# Nanobody variants against an RRM domain-containing protein from Leptospira

Target sequence: MFKEGEYLFATQEGVTEEELRTLFGEYEIIKLSPLIVRDRSFLLVVKNDPGLAAMENKVSAFGRIRYIERNQILQKYKTKP

Starting nanobody, numbered sequentially along the chain: QVQLQESGGGLVQAGGSLRLSCAASGNISSSDIMGWYRQAPGKEREFVAGIFLGSTSYADSVKGRFTISRDNAKNTVYLQMNSLKPEDTAVYYCAAFVDSDNTLYWGQGTQVTVSS

Co-folded model of the target and the binder:
């Protein structure tokens, strides 16, 4: 289960926040926040989510994103029998 | 709605140079991402170089030898390939990610063969 419009991604060295805001700006960024500075990973929240396939194609064409994935919905687990 | 036409491929000796061109037509803008991929026989297609609003990216295997550039007036992207090696032998594909329809478009490919 994934949160709508939320992505986790990591960059190669030297990618600036300005470049990231330009790259994802068409989707109307709600939030772009560092998660693990050493890993250069970020949380991205957008209003107009193009979907994972389109996002994967875009970051592949950009060439400086190490991975991108959808953010998971945290759910309470029932105790298994 | 976007067509990409590669040119400039061919046979070249190791150490030589080639310049690939990719002309784009249709619904494409200067803010769309363009780039080059390649596929050698028996291998997966791999990223070579990309350009986005003047920002360039390269695969580690080609850094310092290949240069991507773009002429926005002609909607054309170029790949200058210097110091070519036999392992650069592949079909080279132009690609464009078009923001207006969130689609990655591909050209038909151009063969580059580097002889030792």
């Amino acid at each position: 289960m994934f949160k709508e419009g939320e992505y986790l991604f990591a960059t190669q060295e030297g990618v600036t926040e300005e470049e990231l805001r330009t790259l994802f700006g068409e989707y109307e960024i709600i939030k772009l926040s560092p998660l693990i500075v050493r890993d250069r990973s970020f949380l991205l929240v957008v209003k107009n989510d193009p979907g994972l396939a389109a996002m994967e194609n875009k970051v592949s064409a950009f060439g400086r994103i190490r991975y991108i994935e959808r953010n998971q919905i945290l759910q309470k687990y029932k105790t298994k029998p | 709605q976007v067509q990409l036409q590669e040119s400039g491929g061919g046979l070249v000796q190791a150490g030589g140079s080639l310049r690939l061109s990719c002309a784009a037509s249709g619904n494409i803008s200067s803010s769309d991402i363009m780039g080059w991929y390649r596929q050698a026989p028996g291998k997966e297609r791999e990223f070579v170089a990309g350009i986005f609003l003047g920002s360039t990216s390269y695969a580690d295997s080609v850094k310092g030898r290949f240069t991507i550039s773009r002429d926005n007036a002609k909607n054309t992207v170029y790949l200058q390939m210097n110091s070519l090696k036999p392992e650069d032998t592949a079909v080279y594909y132009c690609a464009a990610f078009v923001d207006s329809d969130n689609t990655l478009y591909w050209g038909q490919g151009t063969q580059v063969t580097v002889s030792s």

All structures and binding effects described here come from computational prediction, not from laboratory measurement.

## p.Ser57Leu + p.Asp99Tyr + p.Leu104Tyr

What happens when these three mutations enter the starting nanobody together? The predicted effect is strongly negative, and the variant cannot be placed reliably on the target.

In the parent sequence, Ser57 in CDR2 hydrogen-bonds to the backbone of target Phe62. In CDR3, Asp99 forms a salt bridge with target Lys58, and Leu104 rests against target Asn57. Leucine cannot make serine's hydrogen bond, and the tyrosines remove a charge and add bulk, but the individual costs cannot be separated.

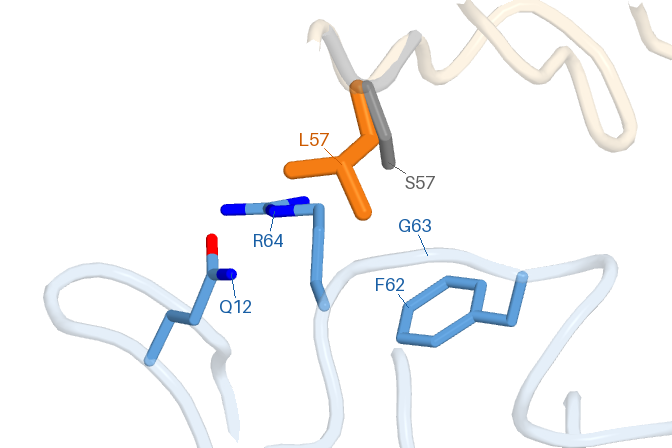
p.Ser57Leu overlaid on the parent's pose near target Phe62, Gly63 and Arg64, with the old side chain gray, the new one orange and target residues blue. Here and below, any dashes link polar atoms that lie close in one sampled model; the discussion ignores those that don't recur across predictions.

## p.Ile33Val

Can valine stand in for isoleucine in CDR1? The predicted effect is strongly negative.

Nanobody Ile33 nestles against Lys58, Ala61 and Phe62 of a target helix. Valine keeps the branching but is one carbon shorter, and no dependable binding arrangement emerges. The site probably needs a close fit as well as hydrophobicity.

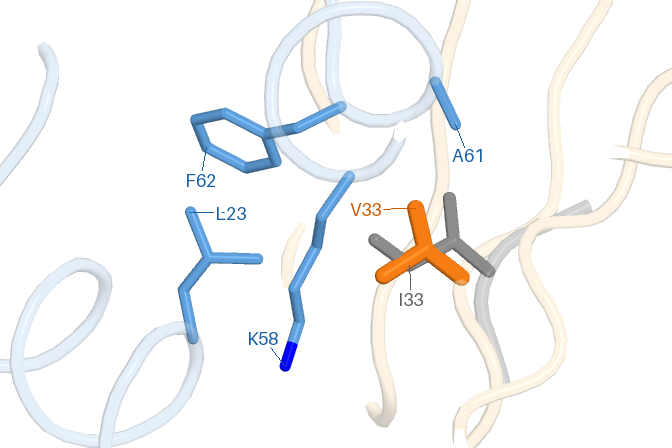
p.Ile33Val beside target Leu23, Lys58, Ala61 and Phe62.

## p.Asn102Gly

What follows from removing this CDR3 side chain? The predicted effect is positive, and the variant becomes the parent sequence.

Nanobody Asn102 lies against target Ala54. Glycine gives up that contact, but its backbone hydrogen-bonds to target Asn57. The loop may settle better against the helix without the asparagine.

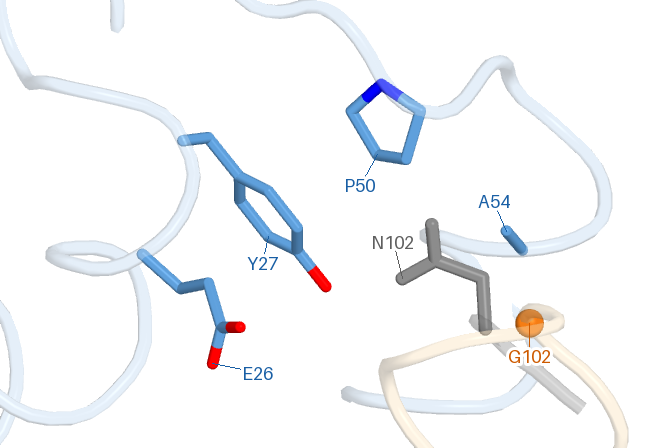
p.Asn102Gly near target Tyr27, Pro50 and Ala54.

## p.Ile33Asp + p.Thr103Gln + p.Leu104Trp

How does an acid in CDR1 combine with two larger residues in CDR3? This variant has a strongly negative predicted effect and no well-defined position on the target.

Aspartate puts a charge where nanobody Ile33 meets target Ala61 and Phe62, a nonpolar setting likely to suit it poorly. Thr103 only grazes target Asn57, while Leu104 leans on it, so crowding there is another possible cause.

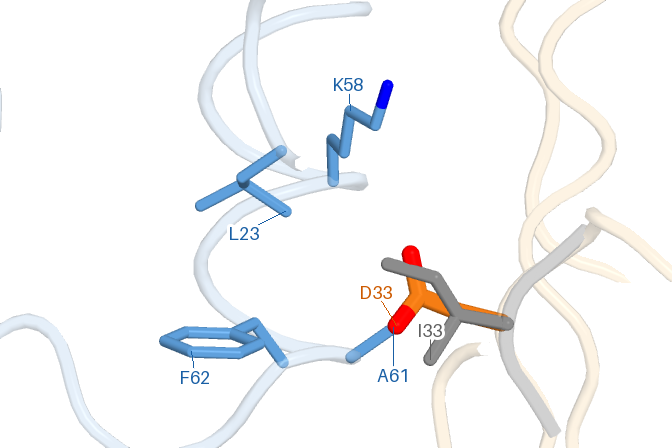
p.Ile33Asp overlaid on the parent's pose, with target Lys58, Ala61 and Phe62.

## p.Gly50Asn + p.Phe97Asp + p.Leu104Tyr

What do three more polar side chains do? Their predicted effect is strongly negative, leaving the binding arrangement uncertain.

In CDR3, Phe97 covers target Ala54, Asn57 and Lys58. Aspartate could in principle pair with the lysine, but it cannot supply the ring's broad surface. The variant also adds bulk at CDR2 Gly50, which just brushes target Ala61, and at Leu104, so no single mutation can be blamed.

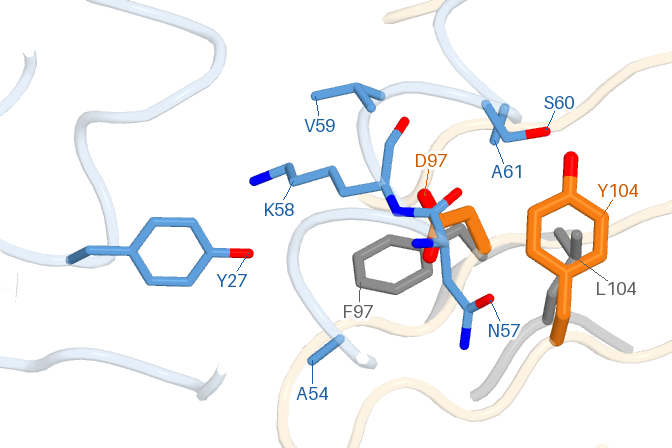
p.Phe97Asp and p.Leu104Tyr overlaid on the parent's pose, near target Ala54, Asn57 and Lys58.

## p.Phe52Arg

Can arginine replace this CDR2 ring? The predicted effect is strongly negative, and the model finds no convincing complex.

Nanobody Phe52 sits against target Thr22, Leu23 and Phe62. This largely nonpolar patch plausibly favors an aromatic face over a flexible, charged side chain that is costly to remove from water.

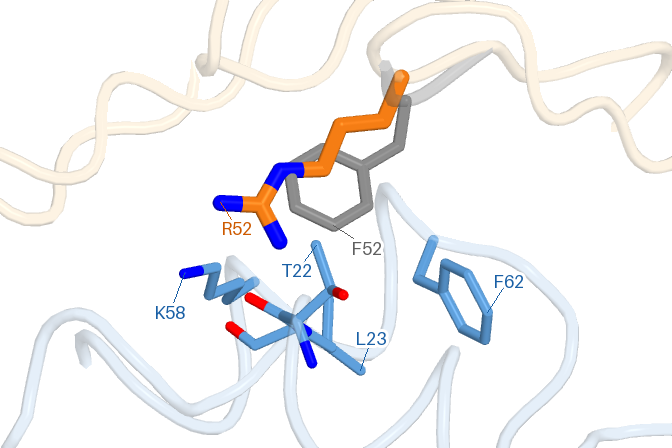
p.Phe52Arg overlaid on the parent's pose, with target Thr22, Leu23 and Phe62.

## p.Phe97Leu

Is a smaller hydrophobic residue enough at nanobody position 97? Leucine has a strongly negative predicted effect.

Phenylalanine lies across target Ala54, Asn57 and Lys58, whereas the leucine variant has no reliable placement. Since both residues are nonpolar, the ring's size and flat shape probably matter.

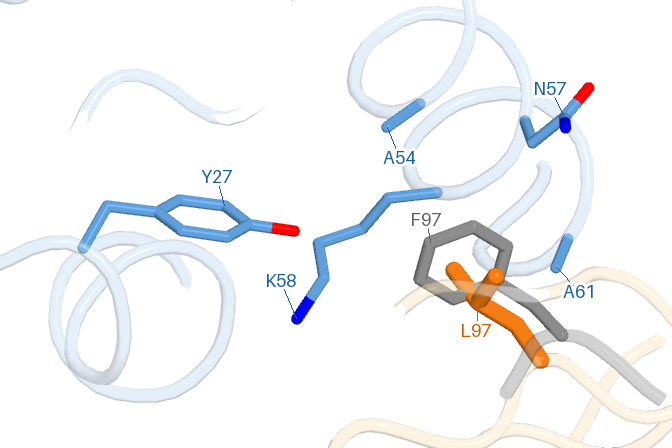
p.Phe97Leu beside target Ala54, Asn57 and Lys58.

## p.Ile33Leu

What if nanobody residue 33 keeps its size but changes its branching? The predicted effect is strongly negative.

Leucine still touches target Ala61 and Phe62 but loses isoleucine's contact with Lys58. Framework Tyr37 also trades a hydrogen bond to the side chain of target Ser60 for one to the Ala61 backbone. Together with the valine result, this suggests that both the length and the branching of isoleucine count.

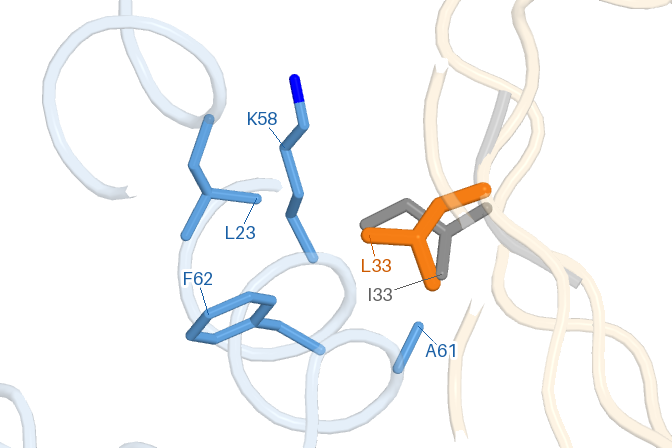
p.Ile33Leu with target Lys58, Ala61 and Phe62.

## p.Thr103Ser

Does removing a methyl group from this CDR3 residue matter? The predicted effect is negative.

Threonine and serine both make only glancing contact with target Asn57. Elsewhere, nanobody Tyr37 loses its hydrogen bond to the side chain of target Ser60. The contacts at the mutated position do not explain the result.

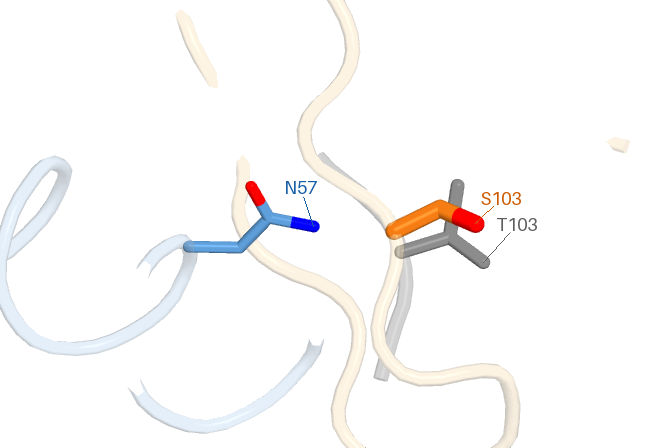
p.Thr103Ser next to target Asn57.

## p.Asp99Asn

What comes of neutralizing this CDR3 acid? Here the predicted effect is negative.

Nanobody Asp99 forms a salt bridge with target Lys58 and a hydrogen bond with Tyr27, but sits near the like charge of Glu26. Asparagine removes that repulsion and hydrogen-bonds to all of these residues, at the price of the salt bridge. Nanobody Phe97 also loses touch with target Ala54, and the bond from Tyr37 to the target's Ser60 side chain disappears. The charge pair seems to be worth more than the neutral bonds replacing it.

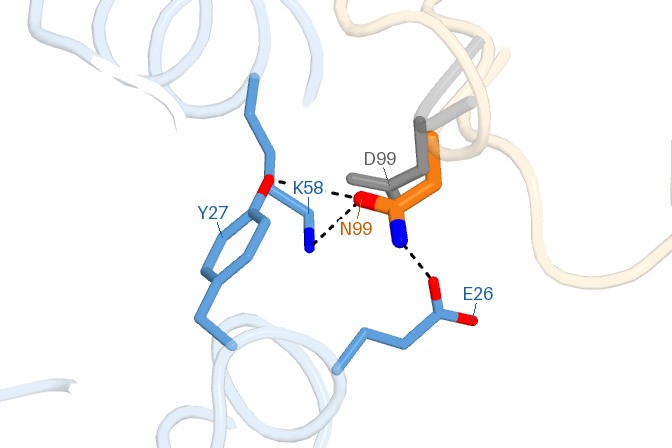
p.Asp99Asn among target Glu26, Tyr27 and Lys58.

## p.Asp99Glu

And if the same acid is lengthened? The predicted effect is positive, so glutamate joins Gly102 in the parent sequence.

Nanobody Glu99 keeps the salt bridge to target Lys58 and the hydrogen bond to Tyr27, and now also rests against that tyrosine. The extra methylene may provide a better fit, although target Glu26 remains close. Nanobody Tyr37 again loses its bond to the side chain of target Ser60, so that loss alone is unlikely to explain the earlier setbacks.

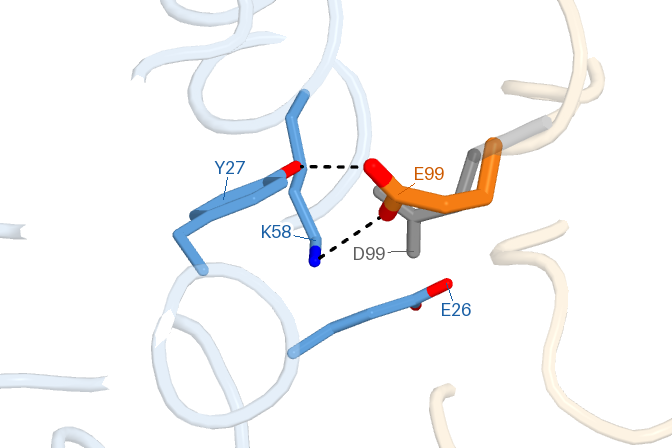
p.Asp99Glu among target Glu26, Tyr27 and Lys58.

## p.Phe97Met

Can a flexible hydrophobic chain do the work of nanobody Phe97? For methionine, the predicted effect is strongly negative.

The ring's contacts with target Ala54, Asn57 and Lys58 give way to an uncertain complex. Like leucine, methionine lacks a rigid, flat face, which may be what this stretch of helix requires.

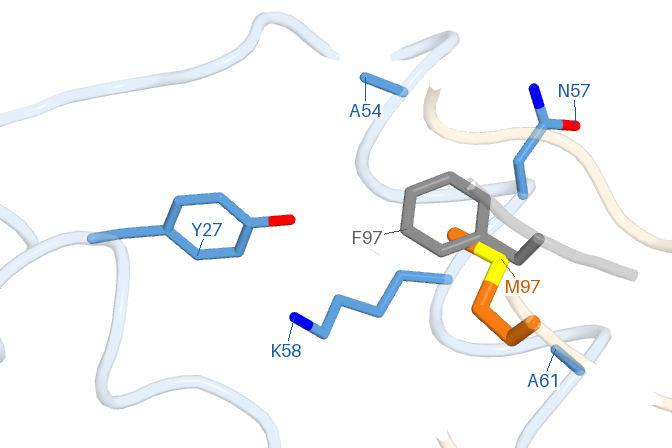
p.Phe97Met beside target Ala54, Asn57 and Lys58.

## p.Phe52His + p.Ser57Ala + p.Phe97Tyr

How does the nanobody fare with two altered rings and a trimmed serine? The combined predicted effect is strongly negative.

Much of the interface survives. Nanobody His52 still meets target Thr22 and Leu23, and neighboring Leu53 gains contact with Thr22. Nanobody Ala57 touches target Phe62 and Arg64 but lacks serine's hydrogen bond to the Phe62 backbone. Nanobody Tyr97 stays against target Asn57 and Lys58 and hydrogen-bonds to the Ala54 backbone. The missing serine bond or the more polar rings could be responsible, but the contacts do not explain so large a decline.

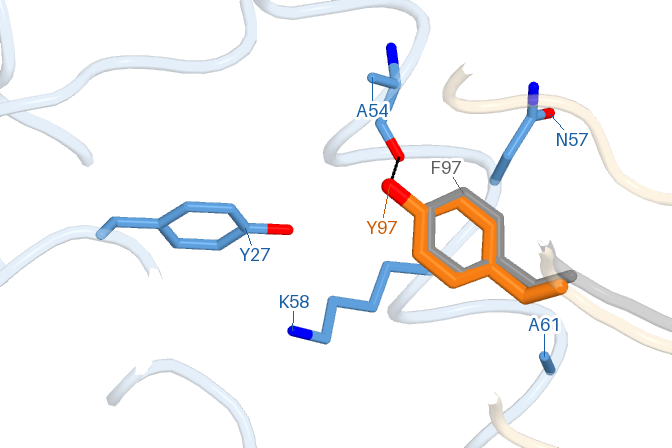
p.Phe97Tyr near target Ala54, Asn57 and Lys58.

## p.Ile33Met + p.Thr56Ser + p.Phe97Trp

What results from reshaping nanobody residues 33 and 97 while trimming residue 56? A strongly negative effect is predicted, with no trustworthy placement.

Ile33 and Phe97 both adjoin target Lys58, so an unbranched methionine and a larger tryptophan may disturb the same close-fitting region. Thr56 in CDR2 only skims target Arg64, though its contribution is not isolated.

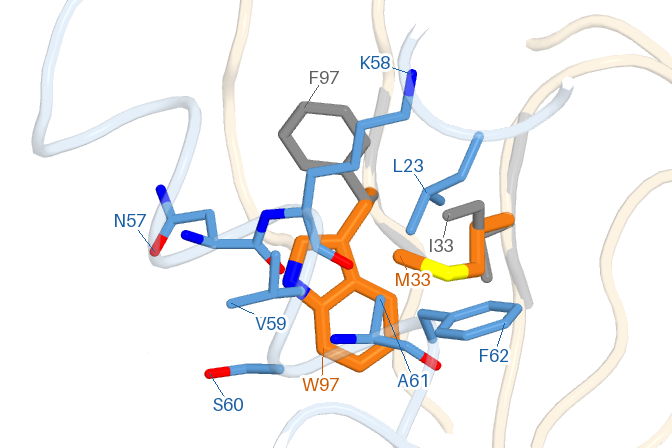
p.Phe97Trp and p.Ile33Met overlaid on the parent's pose, near target Asn57, Lys58, Ala61 and Phe62.

## p.Ser31Lys + p.Gly35Ser + p.Gly102Tyr

What happens when three small residues grow? The predicted effect is positive, and all three mutations pass into the parent sequence.

In CDR1, neither Ser31 nor Gly35 has a steady target contact. Lys31 now forms a salt bridge with target Glu26, and Ser35 hydrogen-bonds to the backbone of target Ala61. In CDR3, Tyr102 lies against target Pro50 and Ala54 while keeping the backbone bond to Asn57, which therefore does not require glycine. Nanobody Phe97 loses contact with target Ala54, and nanobody Glu99 no longer has its charge close to target Glu26. Any of the mutations could contribute to the gain.

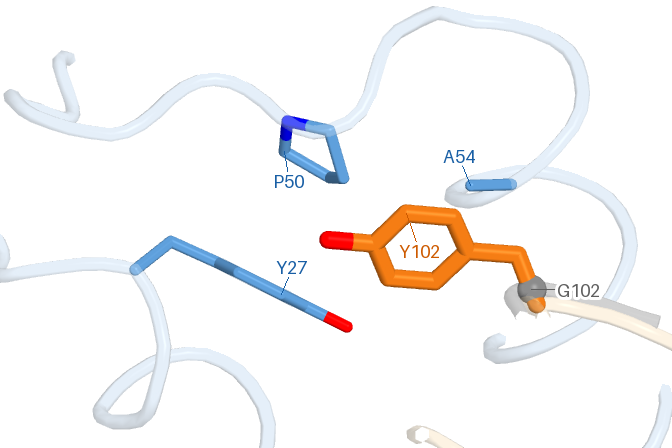
p.Gly102Tyr with target Tyr27, Pro50 and Ala54.

## p.Phe52Thr + p.Phe97Leu + p.Leu104Ile

Can smaller residues replace both rings while Leu104 becomes its isomer? The predicted effect is strongly negative, and the complex is poorly defined.

In the parent sequence, Phe52 covers target Thr22 and Leu23, Phe97 covers target Asn57 and Lys58, and Leu104 meets target Asn57 and Ala61. The earlier result for p.Phe97Leu alone makes it a likely contributor, while the other mutations remain untested individually.

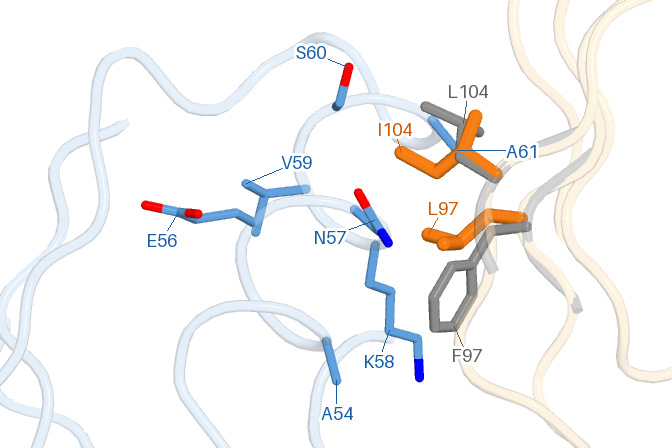
p.Phe97Leu and p.Leu104Ile overlaid on the parent's pose, near target Asn57, Lys58 and Ala61.

## p.Ser57Arg

How does a long, basic side chain fare at this CDR2 position? Its predicted effect is positive, and the mutation is kept.

In the current parent sequence, Ser57 simply rests against target Arg64. Arginine reaches target Glu19 to form a salt bridge, hydrogen-bonds to the Phe62 backbone and lies along Phe62 and Arg64. Nanobody Phe52 regains contact with target Phe62, and framework Asp60 forms a salt bridge with target Arg64. These charge pairs plausibly offset having two arginines side by side.

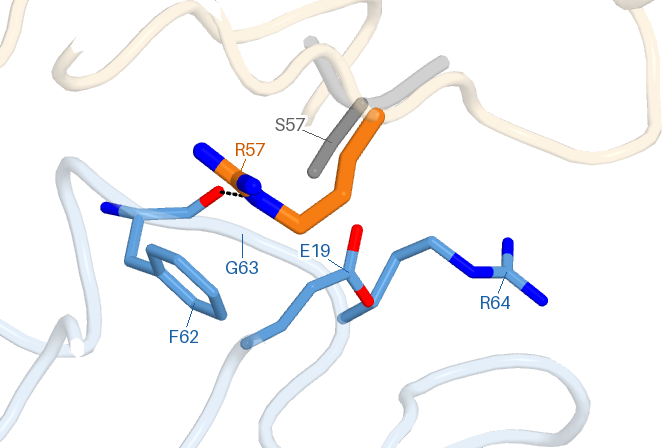
p.Ser57Arg with target Glu19, Phe62, Gly63 and Arg64.

## What the predictions favor

The best design carries p.Ser31Lys + p.Gly35Ser + p.Ser57Arg + p.Asp99Glu + p.Asn102Tyr. It is predicted to bind far better than the starting nanobody, with a confidently modelled interface.

Its sequence is: QVQLQESGGGLVQAGGSLRLSCAASGNISSKDIMSWYRQAPGKEREFVAGIFLGSTRYADSVKGRFTISRDNAKNTVYLQMNSLKPEDTAVYYCAAFVESDYTLYWGQGTQVTVSS

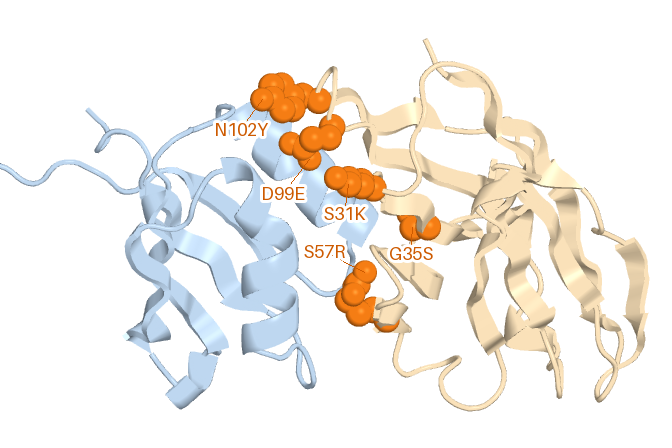
The whole final complex, with the target pale blue, the nanobody pale orange and side chains that differ from the start shown as orange spheres.

The predictions favor a closely fitted hydrophobic core on the nanobody: Ile33 against target Lys58, Ala61 and Phe62, Phe97 against target Asn57 and Lys58, and Phe52 against target Thr22, Leu23 and Phe62. Framework Phe47 covers target Phe62, Gly63 and Arg64, and Leu104 meets target Asn57, though neither is tested alone.

Around this core, they favor long side chains with complementary charges: glutamate at nanobody position 99 for target Lys58, and arginine at position 57 for target Glu19. Nanobody Ser35 and Tyr37 supply hydroxyls to the backbone of target Ala61 and Ser60, respectively. Nanobody Tyr102 extends the interface to target Pro50 and Ala54 while its backbone bonds to Asn57. The value of Lys31 is less clear, since its salt bridge is not among the final design's contacts.

The changes to avoid in the nanobody are reshaping Ile33, swapping Phe97 for a nonaromatic chain, putting arginine at position 52, neutralizing position 99 and trimming Thr103 to serine. In these predictions, the target leaves room for new contacts around the edge but tolerates even conservative core mutations poorly.